Molecular recognition of a rhodanese-like domain by a minibinder

An arginine stands on a helix just beyond a cysteine-bearing loop in rhodanese-like domain-containing protein 17 from Hibiscus syriacus. It offers a partner both a positive charge and a long stem to pack against. This protein is the target, and the binder is a helical miniprotein of 81 residues. All structures and binding outcomes here are predictions, with no measured affinities behind them.

Target sequence: MGSLDKRSGSQVVSLDVVETKHLIQSGYVYIDVRTVEEYKKGHVEAEKILNIPYMFNTPEGRVKNPEFLKEVSSFCKENDPLILGCQSGVRSLHATADLLKSGFKNVTNMGGGYLAWTEKGFPINL

Starting binder: QPKTFFELEEERYEEIKKLLKNKRKTAIAEEIDWVGNFKSEEQVLKVYDEIIELVKNPKVKKLSDKEFQEALEELVKKVKQ

Predicted structure:
């Protein structure tokens, strides 16, 4: 069972990696919002997976991807069932909130992120 | 040569990692920096210094990952305004 994240002021649903694994296997699109560099080092195994970074790590610092919403919209429709994940669940929580605010209706955060996924021994691709 | 901002940030990150000795909480702390949208390098370093003070308290290791993230989000709010 997921819990609401009260600190963001939005009604973001976070599910643990066991629950999200079942949804991914049922056909949900998994969106890995980590950097391309993180993604290449290993990512969730899913039939429907996208890597759309929420943030970039630049020499001048960490900056938000200004095209994030546009990129998600180019691959996904507002009613598509989406699960977002990052390394620990923090970036993806904020990204989930942004998508919900912009009109996406079926968006869920993977709590614990990729680290929790790998701790459970769940399948990954390189 | 004076240290760059990134060297100063990395030193603080490594200290947090050493104090926490917890892979998930360390990643949470790093990602709070990612999403913080700070206005200056000074603000980022101040946030890290506040996190270091927080994690020196051994009771922090007993927080759930959710409780830890909530504590960091509140800390960031205080530093930003």
């Amino acid at each position: 069972m997921g819990s609401l994240d009260k600190r963001s002021g939005s009604q973001v649903v976070s599910l643990d990696v066991v629950e999200t694994k079942h949804l991914i296997q049922s056909g949900y699109v998994y969106i890995d919002v980590r950097t391309v560099e993180e993604y290449k080092k290993g990512h969730v195994e899913a039939e429907k997976i996208l890597n759309i970074p929420y943030m970039f790590n630049t020499p001048e610092g960490r900056v938000k991807n200004p095209e994030f919403l546009k990129e998600v919209s180019s691959f996904c429709k507002e009613n598509d069932p989406l699960i977002l994940g990052c390394q620990s669940g923090v970036r993806s929580l904020h990204a989930t909130a942004d998508l919900l605010k912009s009109g996406f209706k079926n968006v869920t955060n993977m709590g614990g992120g990729y680290l929790a996924w790998t701790e459970k021994g769940f399948p990954i691709n390189l | 040569q004076p240290k760059t901002f990134f060297e100063l940030e990395e030193e603080r990150y490594e200290e947090i990692k050493k104090l926490l000795k917890n892979k998930r909480k360390t990643a949470i702390a790093e990602e709070i920096d990612w999403v913080g949208n700070f206005k200056s390098e000074e603000q980022v370093l101040k946030v890290y210094d506040e996190i270091i003070e927080l994690v020196k308290n051994p009771k922090v290791k007993k927080l759930s990952d959710k409780e830890f993230q909530e504590a960091l989000e509140e800390l960031v709010k205080k530093v930003k305004q």

The arginine is target R91. From the binder's second helix, E31 forms a salt bridge with it and hydrogen-bonds to the nearby target backbone, flanked by binder I28, W34 and V35. The binder's first helix reaches target P59 and R62, while its fifth meets target R7, V90 and H94. Each mutant alters the binder and is compared with the running best from which it is made, initially the starting design.

With W34D+Q69A, the modelled interface deteriorates. Binder W34 originally lies against target T35, M55, N57, R62 and R91, and binder Q69 against target V90. The mutant cannot be placed reliably. Aspartate might complement the arginines but lacks the broad surface of an indole, a plausible cost that cannot be separated here from the effect of Q69A.

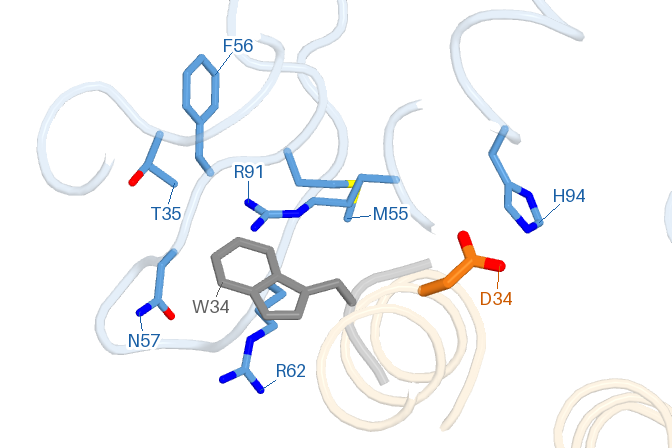
W34D overlaid on the earlier pose, with the old side chain gray, the new one orange and target residues, including M55, R62 and R91, blue. In every panel, a dashed line is a polar contact in that particular model; a bond that most other predictions lack is treated as absent in the text.

I28V+E31L+I32F makes the modelled interface deteriorate sharply, leaving no dependable pose. Leucine cannot reproduce the hydrogen bonds of binder E31 to target Q87, S88 and R91, or its salt bridge. The other substitutions reshape the second helix beside target V90 and may add to the loss.

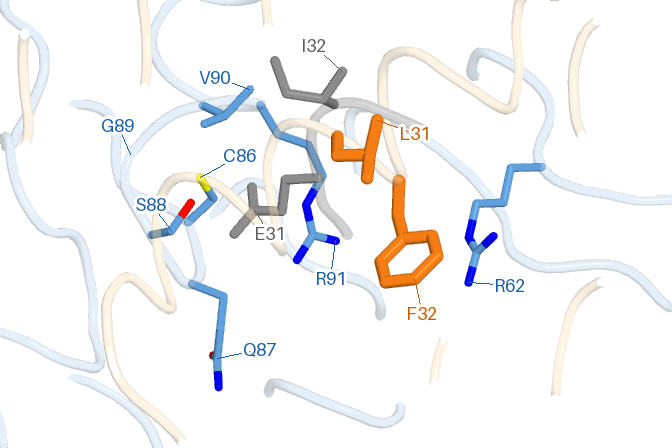
E31L+I32F overlaid on the earlier pose, near target S88, V90 and R91.

Under I32K+E73A, the modelled interface deteriorates greatly. Binder I32 only grazes target V90, whereas binder E73 pairs with target R7 and hydrogen-bonds to H94. The new contacts are uncertain, but removing an acid and adding a base probably suits this arginine-rich surface poorly.

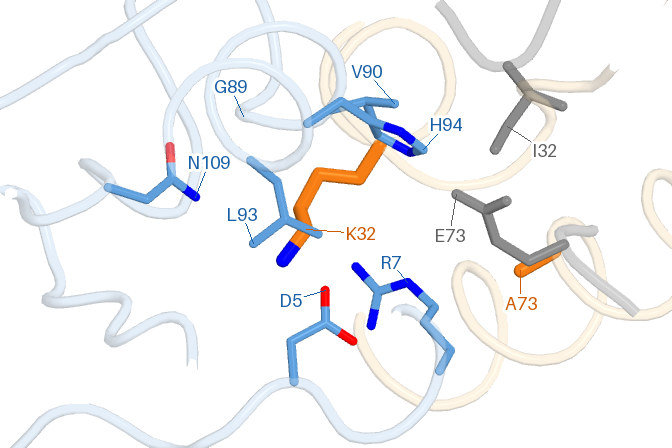
I32K+E73A superimposed on the earlier pose, with target R7, V90 and H94.

F6H+R24Y+V35N brings a large deterioration of the modelled interface. In the running best, binder F6 rests on target P59, binder R24 forms a salt bridge with target E119, and binder V35 fits against target V90, R91 and H94. The mutant has no trustworthy placement, and either the lost charge or the more polar packing surfaces could be responsible.

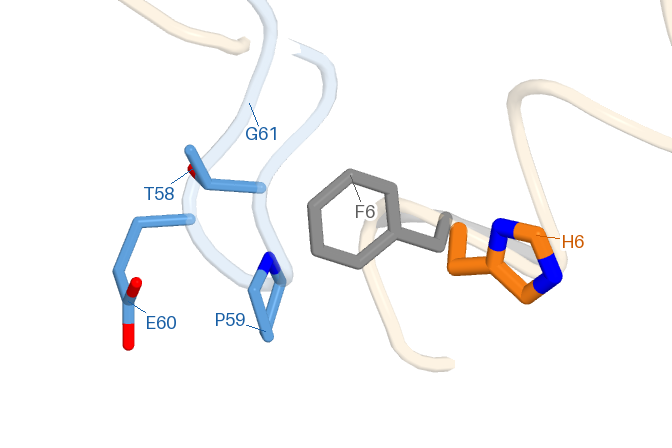
F6H overlaid on the earlier pose, beside target T58, P59 and E60.

The modelled interface deteriorates severely with L8K alone. Binder L8, in the first helix, has no persistent target contact, and the mutant's position is unresolved. Contacts do not explain this result, although a charge replacing a leucine could disturb the binder's own fold.

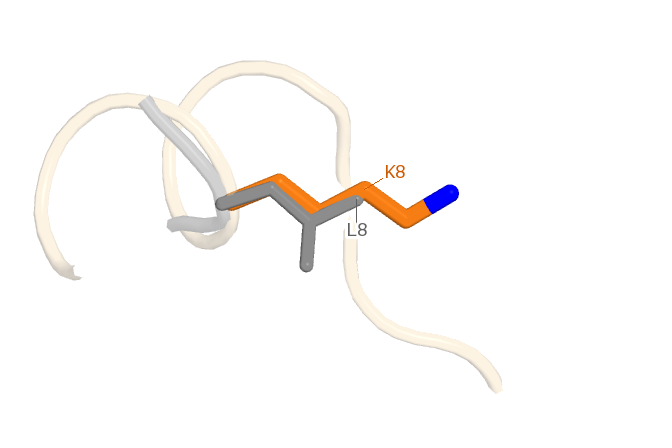
L8K on the earlier pose, with no target residue close enough to draw.

For W34D+E70D, the modelled interface deteriorates steeply and no reliable pose emerges. The indole beside target M55 and R62 is removed, while binder E70, which packs and pairs with target R7, is shortened. Lost aromatic surface and reduced reach are both plausible causes.

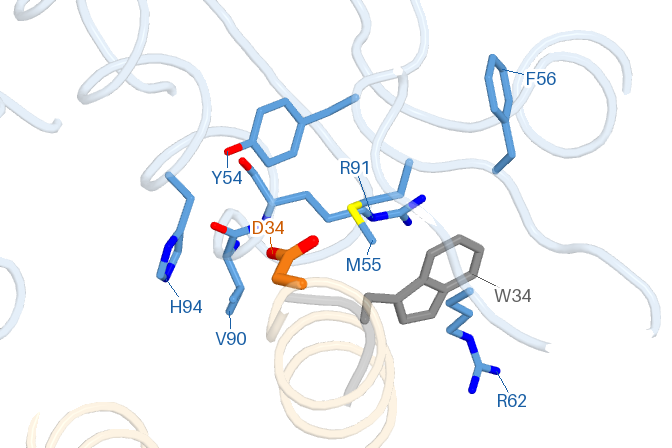
W34D superimposed on the earlier pose, among target M55, R62 and R91.

E9Q+E31H+V35N causes the modelled interface to deteriorate greatly. The binder gives up the acids that pair with target R62 and R91, along with a nonpolar side chain against target H94. The replacements can all form hydrogen bonds, yet no secure arrangement appears, suggesting that polarity alone cannot stand in for charge and fit.

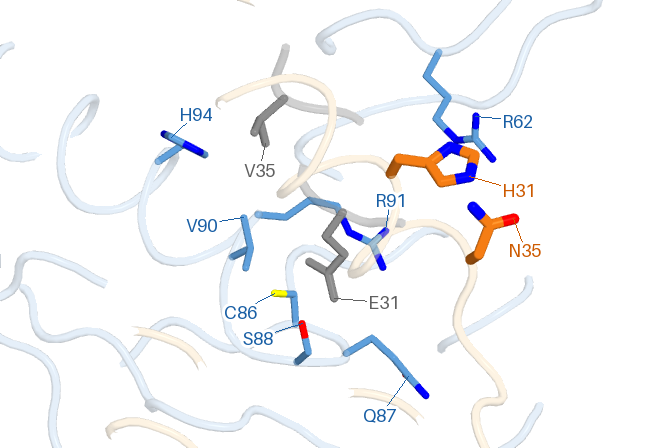
E31H+V35N with target S88, V90, R91 and H94.

With F6Y+E73P, the modelled interface deteriorates, and the placement becomes doubtful. Tyrosine adds a hydroxyl to the ring that meets target P59. Proline removes the links to target R7 and H94 and, lacking a backbone amide hydrogen, may also distort the binder's fifth helix.

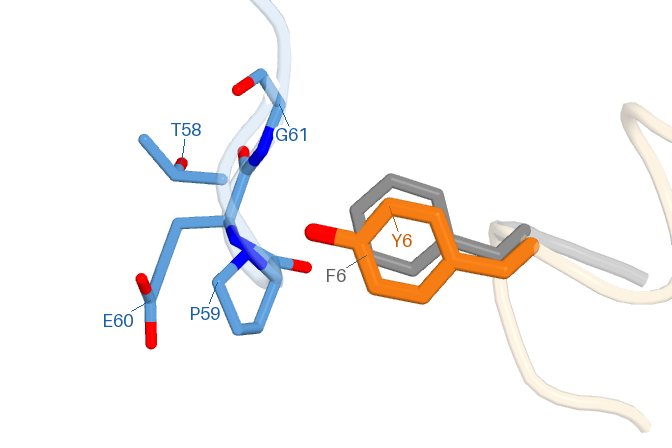
F6Y overlaid on the earlier pose, near target P59 and E60.

A large deterioration of the modelled interface follows N22S. Binder N22 lies in a loop without lasting target contact, and the mutant yields no credible pose. The contacts offer no explanation; asparagine may help the loop hold its shape.

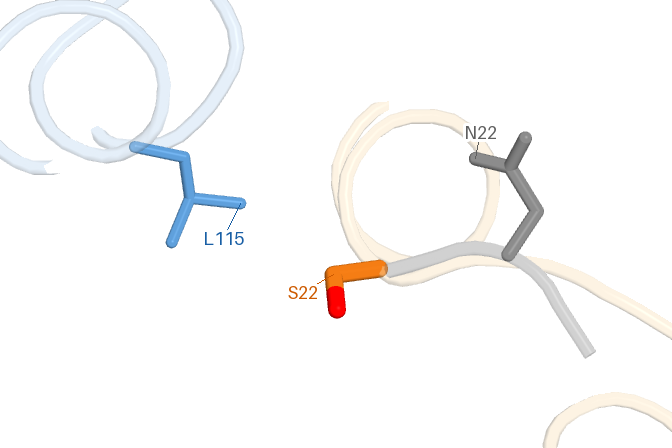
N22S superimposed on the earlier pose, with target L115.

E31Y makes the modelled interface deteriorate sharply, with no dependable new contacts. This single substitution isolates the binder's glutamate, whose compact carboxylate accepts hydrogen bonds from the target backbone and S88 while pairing with target R91. A bulky, neutral phenol presumably cannot serve both purposes.

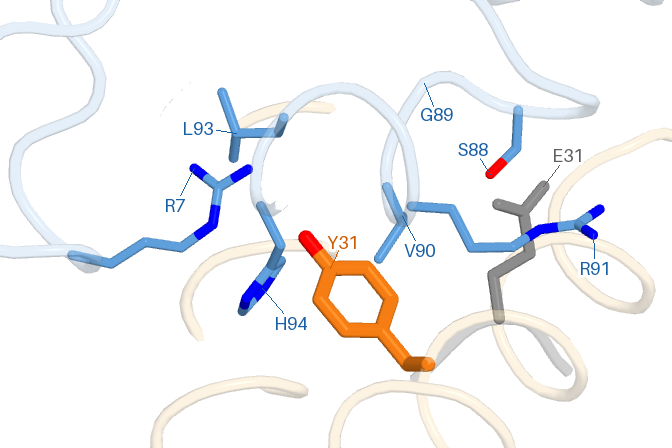
E31Y overlaid on the earlier pose, beside target S88, V90 and R91.

With F6K+Q69A+A71L, the modelled interface improves, and this mutant becomes the running best. Binder position 6 loses its packing against target P59, position 69 exchanges target V90 for a glancing contact with target R7, and position 71 still has no regular partner. Elsewhere, binder K66 gains a hydrogen bond to the backbone of target L4, although binder E70 approaches the like charge of target D5. Alanine and leucine both suit helices and may let the fifth helix settle differently, but no one substitution can be credited.

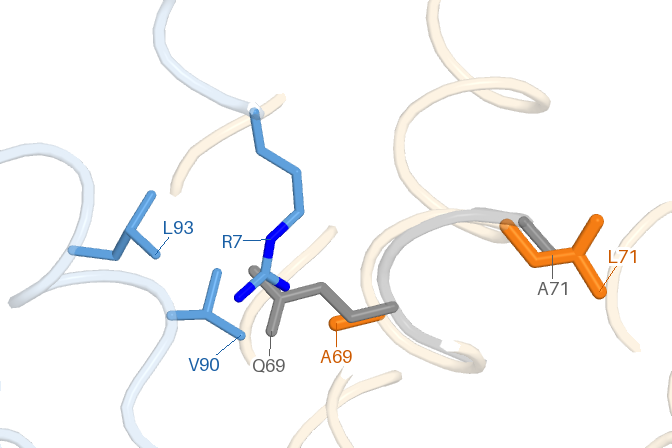
Q69A+A71L with target R7, V90 and L93.

The modelled interface deteriorates severely under A27H+W34M+V35A. Histidine adds bulk where binder A27 skims target S88 and L115, while methionine and alanine reduce the surface offered to target R91 and its neighbours. Crowding and lost packing are both possible, since the mutant cannot be positioned with confidence.

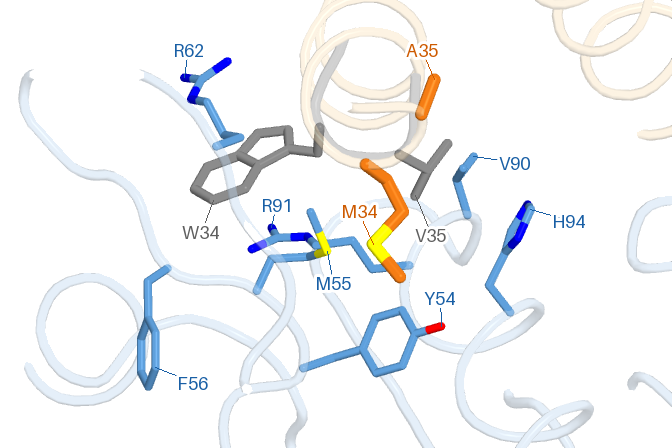
W34M+V35A overlaid on the earlier pose, near target M55, R91 and H94.

F5D+E30Q improves the modelled interface, and both substitutions are carried forward. Neither position, in the binder's first and second helices respectively, holds a target contact before or after. Binder D33 now lies against target R62 as well as pairing with it, so the benefit appears indirect.

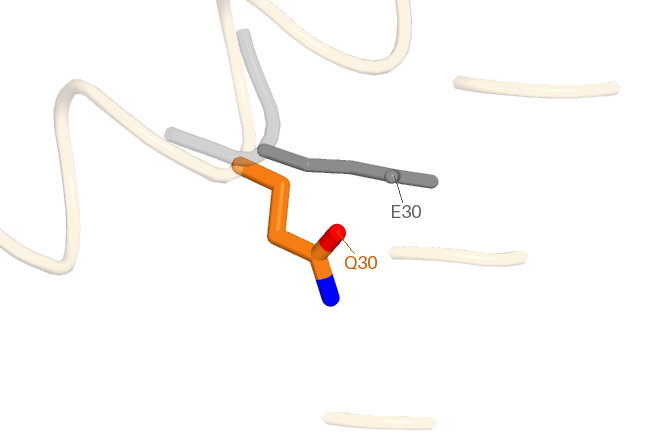
E30Q, with no target residue near enough to show.

On introducing I28W+I32W, the modelled interface deteriorates greatly. Binder I28 sits against target V90, which binder I32 touches lightly. No reliable pose remains, perhaps because the indoles are too large for a space suited to branched aliphatic side chains.

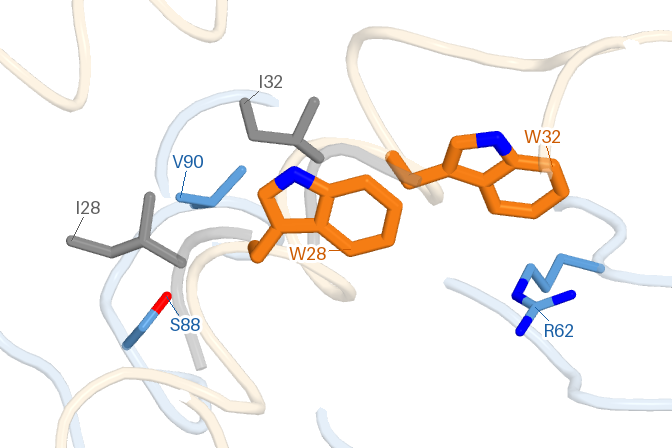
I28W+I32W superimposed on the earlier pose, with target R62, S88 and V90.

I28Y+W34L produces a steep deterioration of the modelled interface and an uncertain placement. The side chain facing target V90 grows, while the one spanning target M55, R62 and R91 shrinks. Leucine keeps position 34 hydrophobic, so the result suggests that the distribution of bulk along the helix matters too.

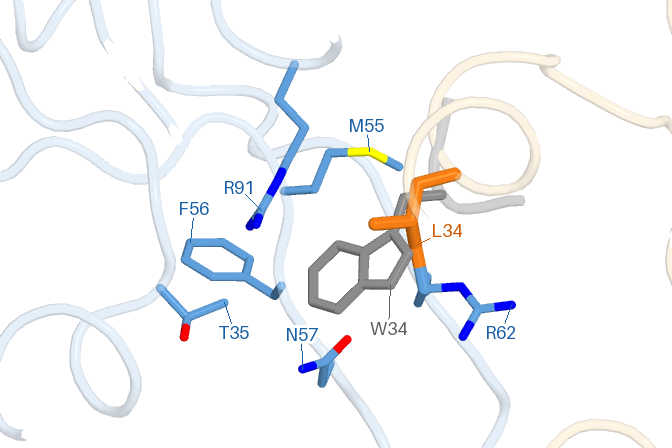
W34L among target M55, N57, R62 and R91.

With I28K+V35Q, the modelled interface deteriorates sharply. Compact nonpolar side chains around target V90 and H94 become longer and polar, and their new contacts cannot be established. Burying them would probably cost hydration, and lysine may also be repelled by the target's arginines.

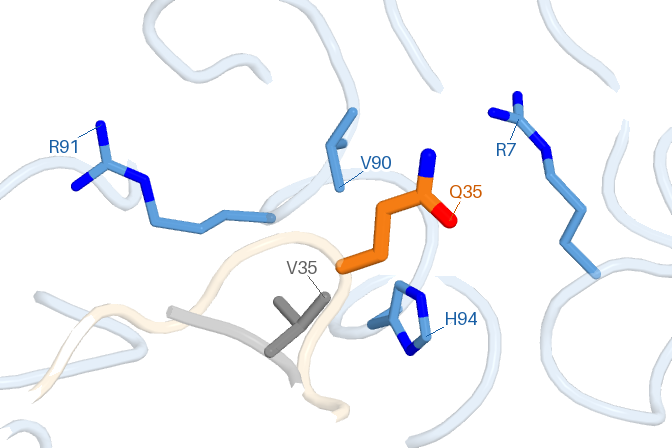
V35Q overlaid on the earlier pose, beside target V90, R91 and H94.

E9L+Y48F leads the modelled interface to deteriorate greatly. Binder E9 loses its salbridge partner, target R62, and the faint contact of binder Y48, in the third helix, with that arginine also disappears. Neither replacement engages the target. Binder E31 additionally loses packing against target Q87 and a hydrogen bond to the V90 backbone, suggesting that peripheral changes can shift the centre.

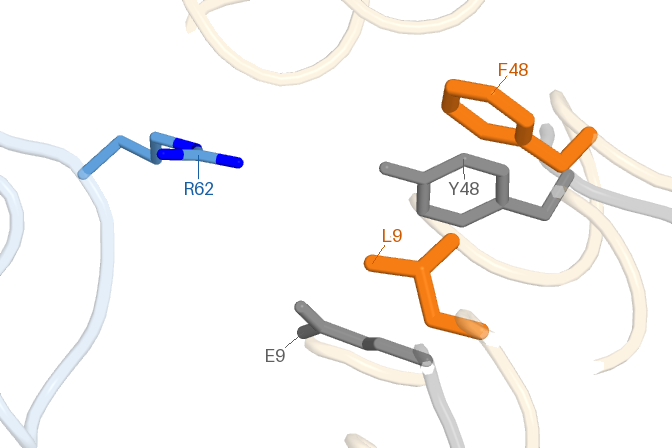
E9L+Y48F with target R62.

The modelled interface deteriorates severely with K6R+E31Q, leaving the pose unresolved. Binder K6 only brushes target N57 and T58, and arginine preserves its charge. Glutamine keeps the size of binder E31 but cannot form its salt bridge with target R91. That loss is the likelier cause, though it is not isolated.

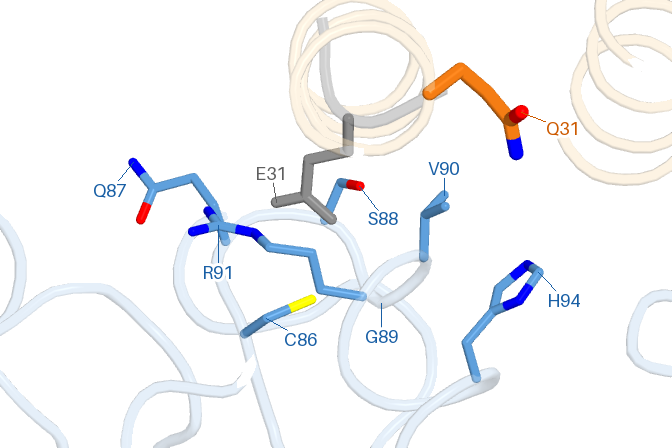
E31Q superimposed on the earlier pose, near target Q87, S88 and R91.

With D33I, the modelled interface improves greatly, and the substitution is kept. Binder D33, in the second helix, packs and pairs with target R62, whereas isoleucine makes no sustained target contact. Binder I32 gains packing against target V90, even as binder E9 loses its salt bridge and binder E31 its contacts with target Q87. Aspartate is a poor helix former, so its replacement may steady or reseat the helix, but the contacts alone do not explain so large a gain.

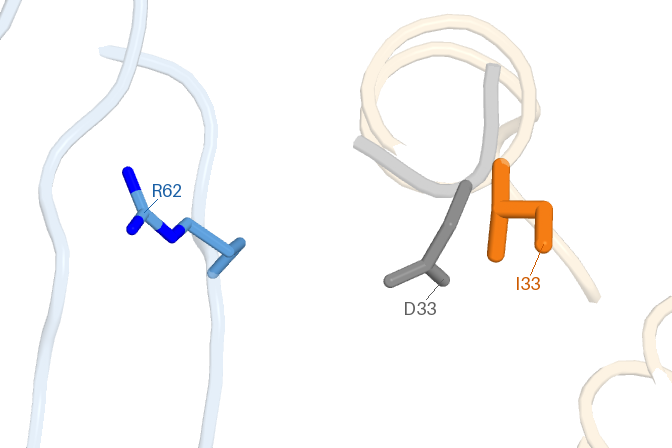
D33I beside target R62.

The best design overall carries F5D+F6K+E30Q+D33I+Q69A+A71L. Its interface is confidently predicted and greatly improved over the starting model.

Final binder: QPKTDKELEEERYEEIKKLLKNKRKTAIAQEIIWVGNFKSEEQVLKVYDEIIELVKNPKVKKLSDKEFAELLEELVKKVKQ

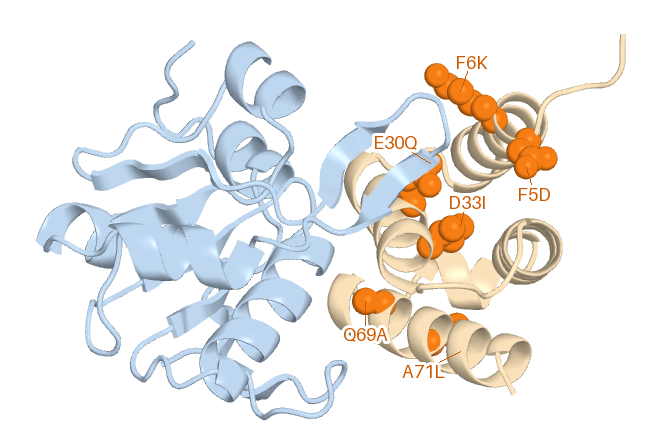
The final complex, with the target pale blue, the binder pale orange and the side chains that differ from the start as orange spheres.

The predictions favor a binder centred on its second helix. A glutamate at position 31 pairs with target R91 and hydrogen-bonds to target S88 and the adjacent backbone. Around it belong a tryptophan at 34 against target M55, R62 and R91, isoleucines at 28 and 32 against target V90, and a valine at 35 against target R91 and H94, although the evidence for these neighbours comes from combined substitutions. At the edges, binder R24 pairs with target E119, binder K66 reaches the backbone of target L4, and binder A69, E70 and E73 lie against target R7.

The models disfavor neutral replacements for binder E31, smaller side chains at 34, aromatic bulk or lysine at 28 and 32, and polar groups at 35. They also favor retaining binder L8 and N22, despite their lack of direct contacts. Salt bridges to target R62 appear dispensable in the final arrangement, where isoleucine at binder position 33 is preferred to an acid.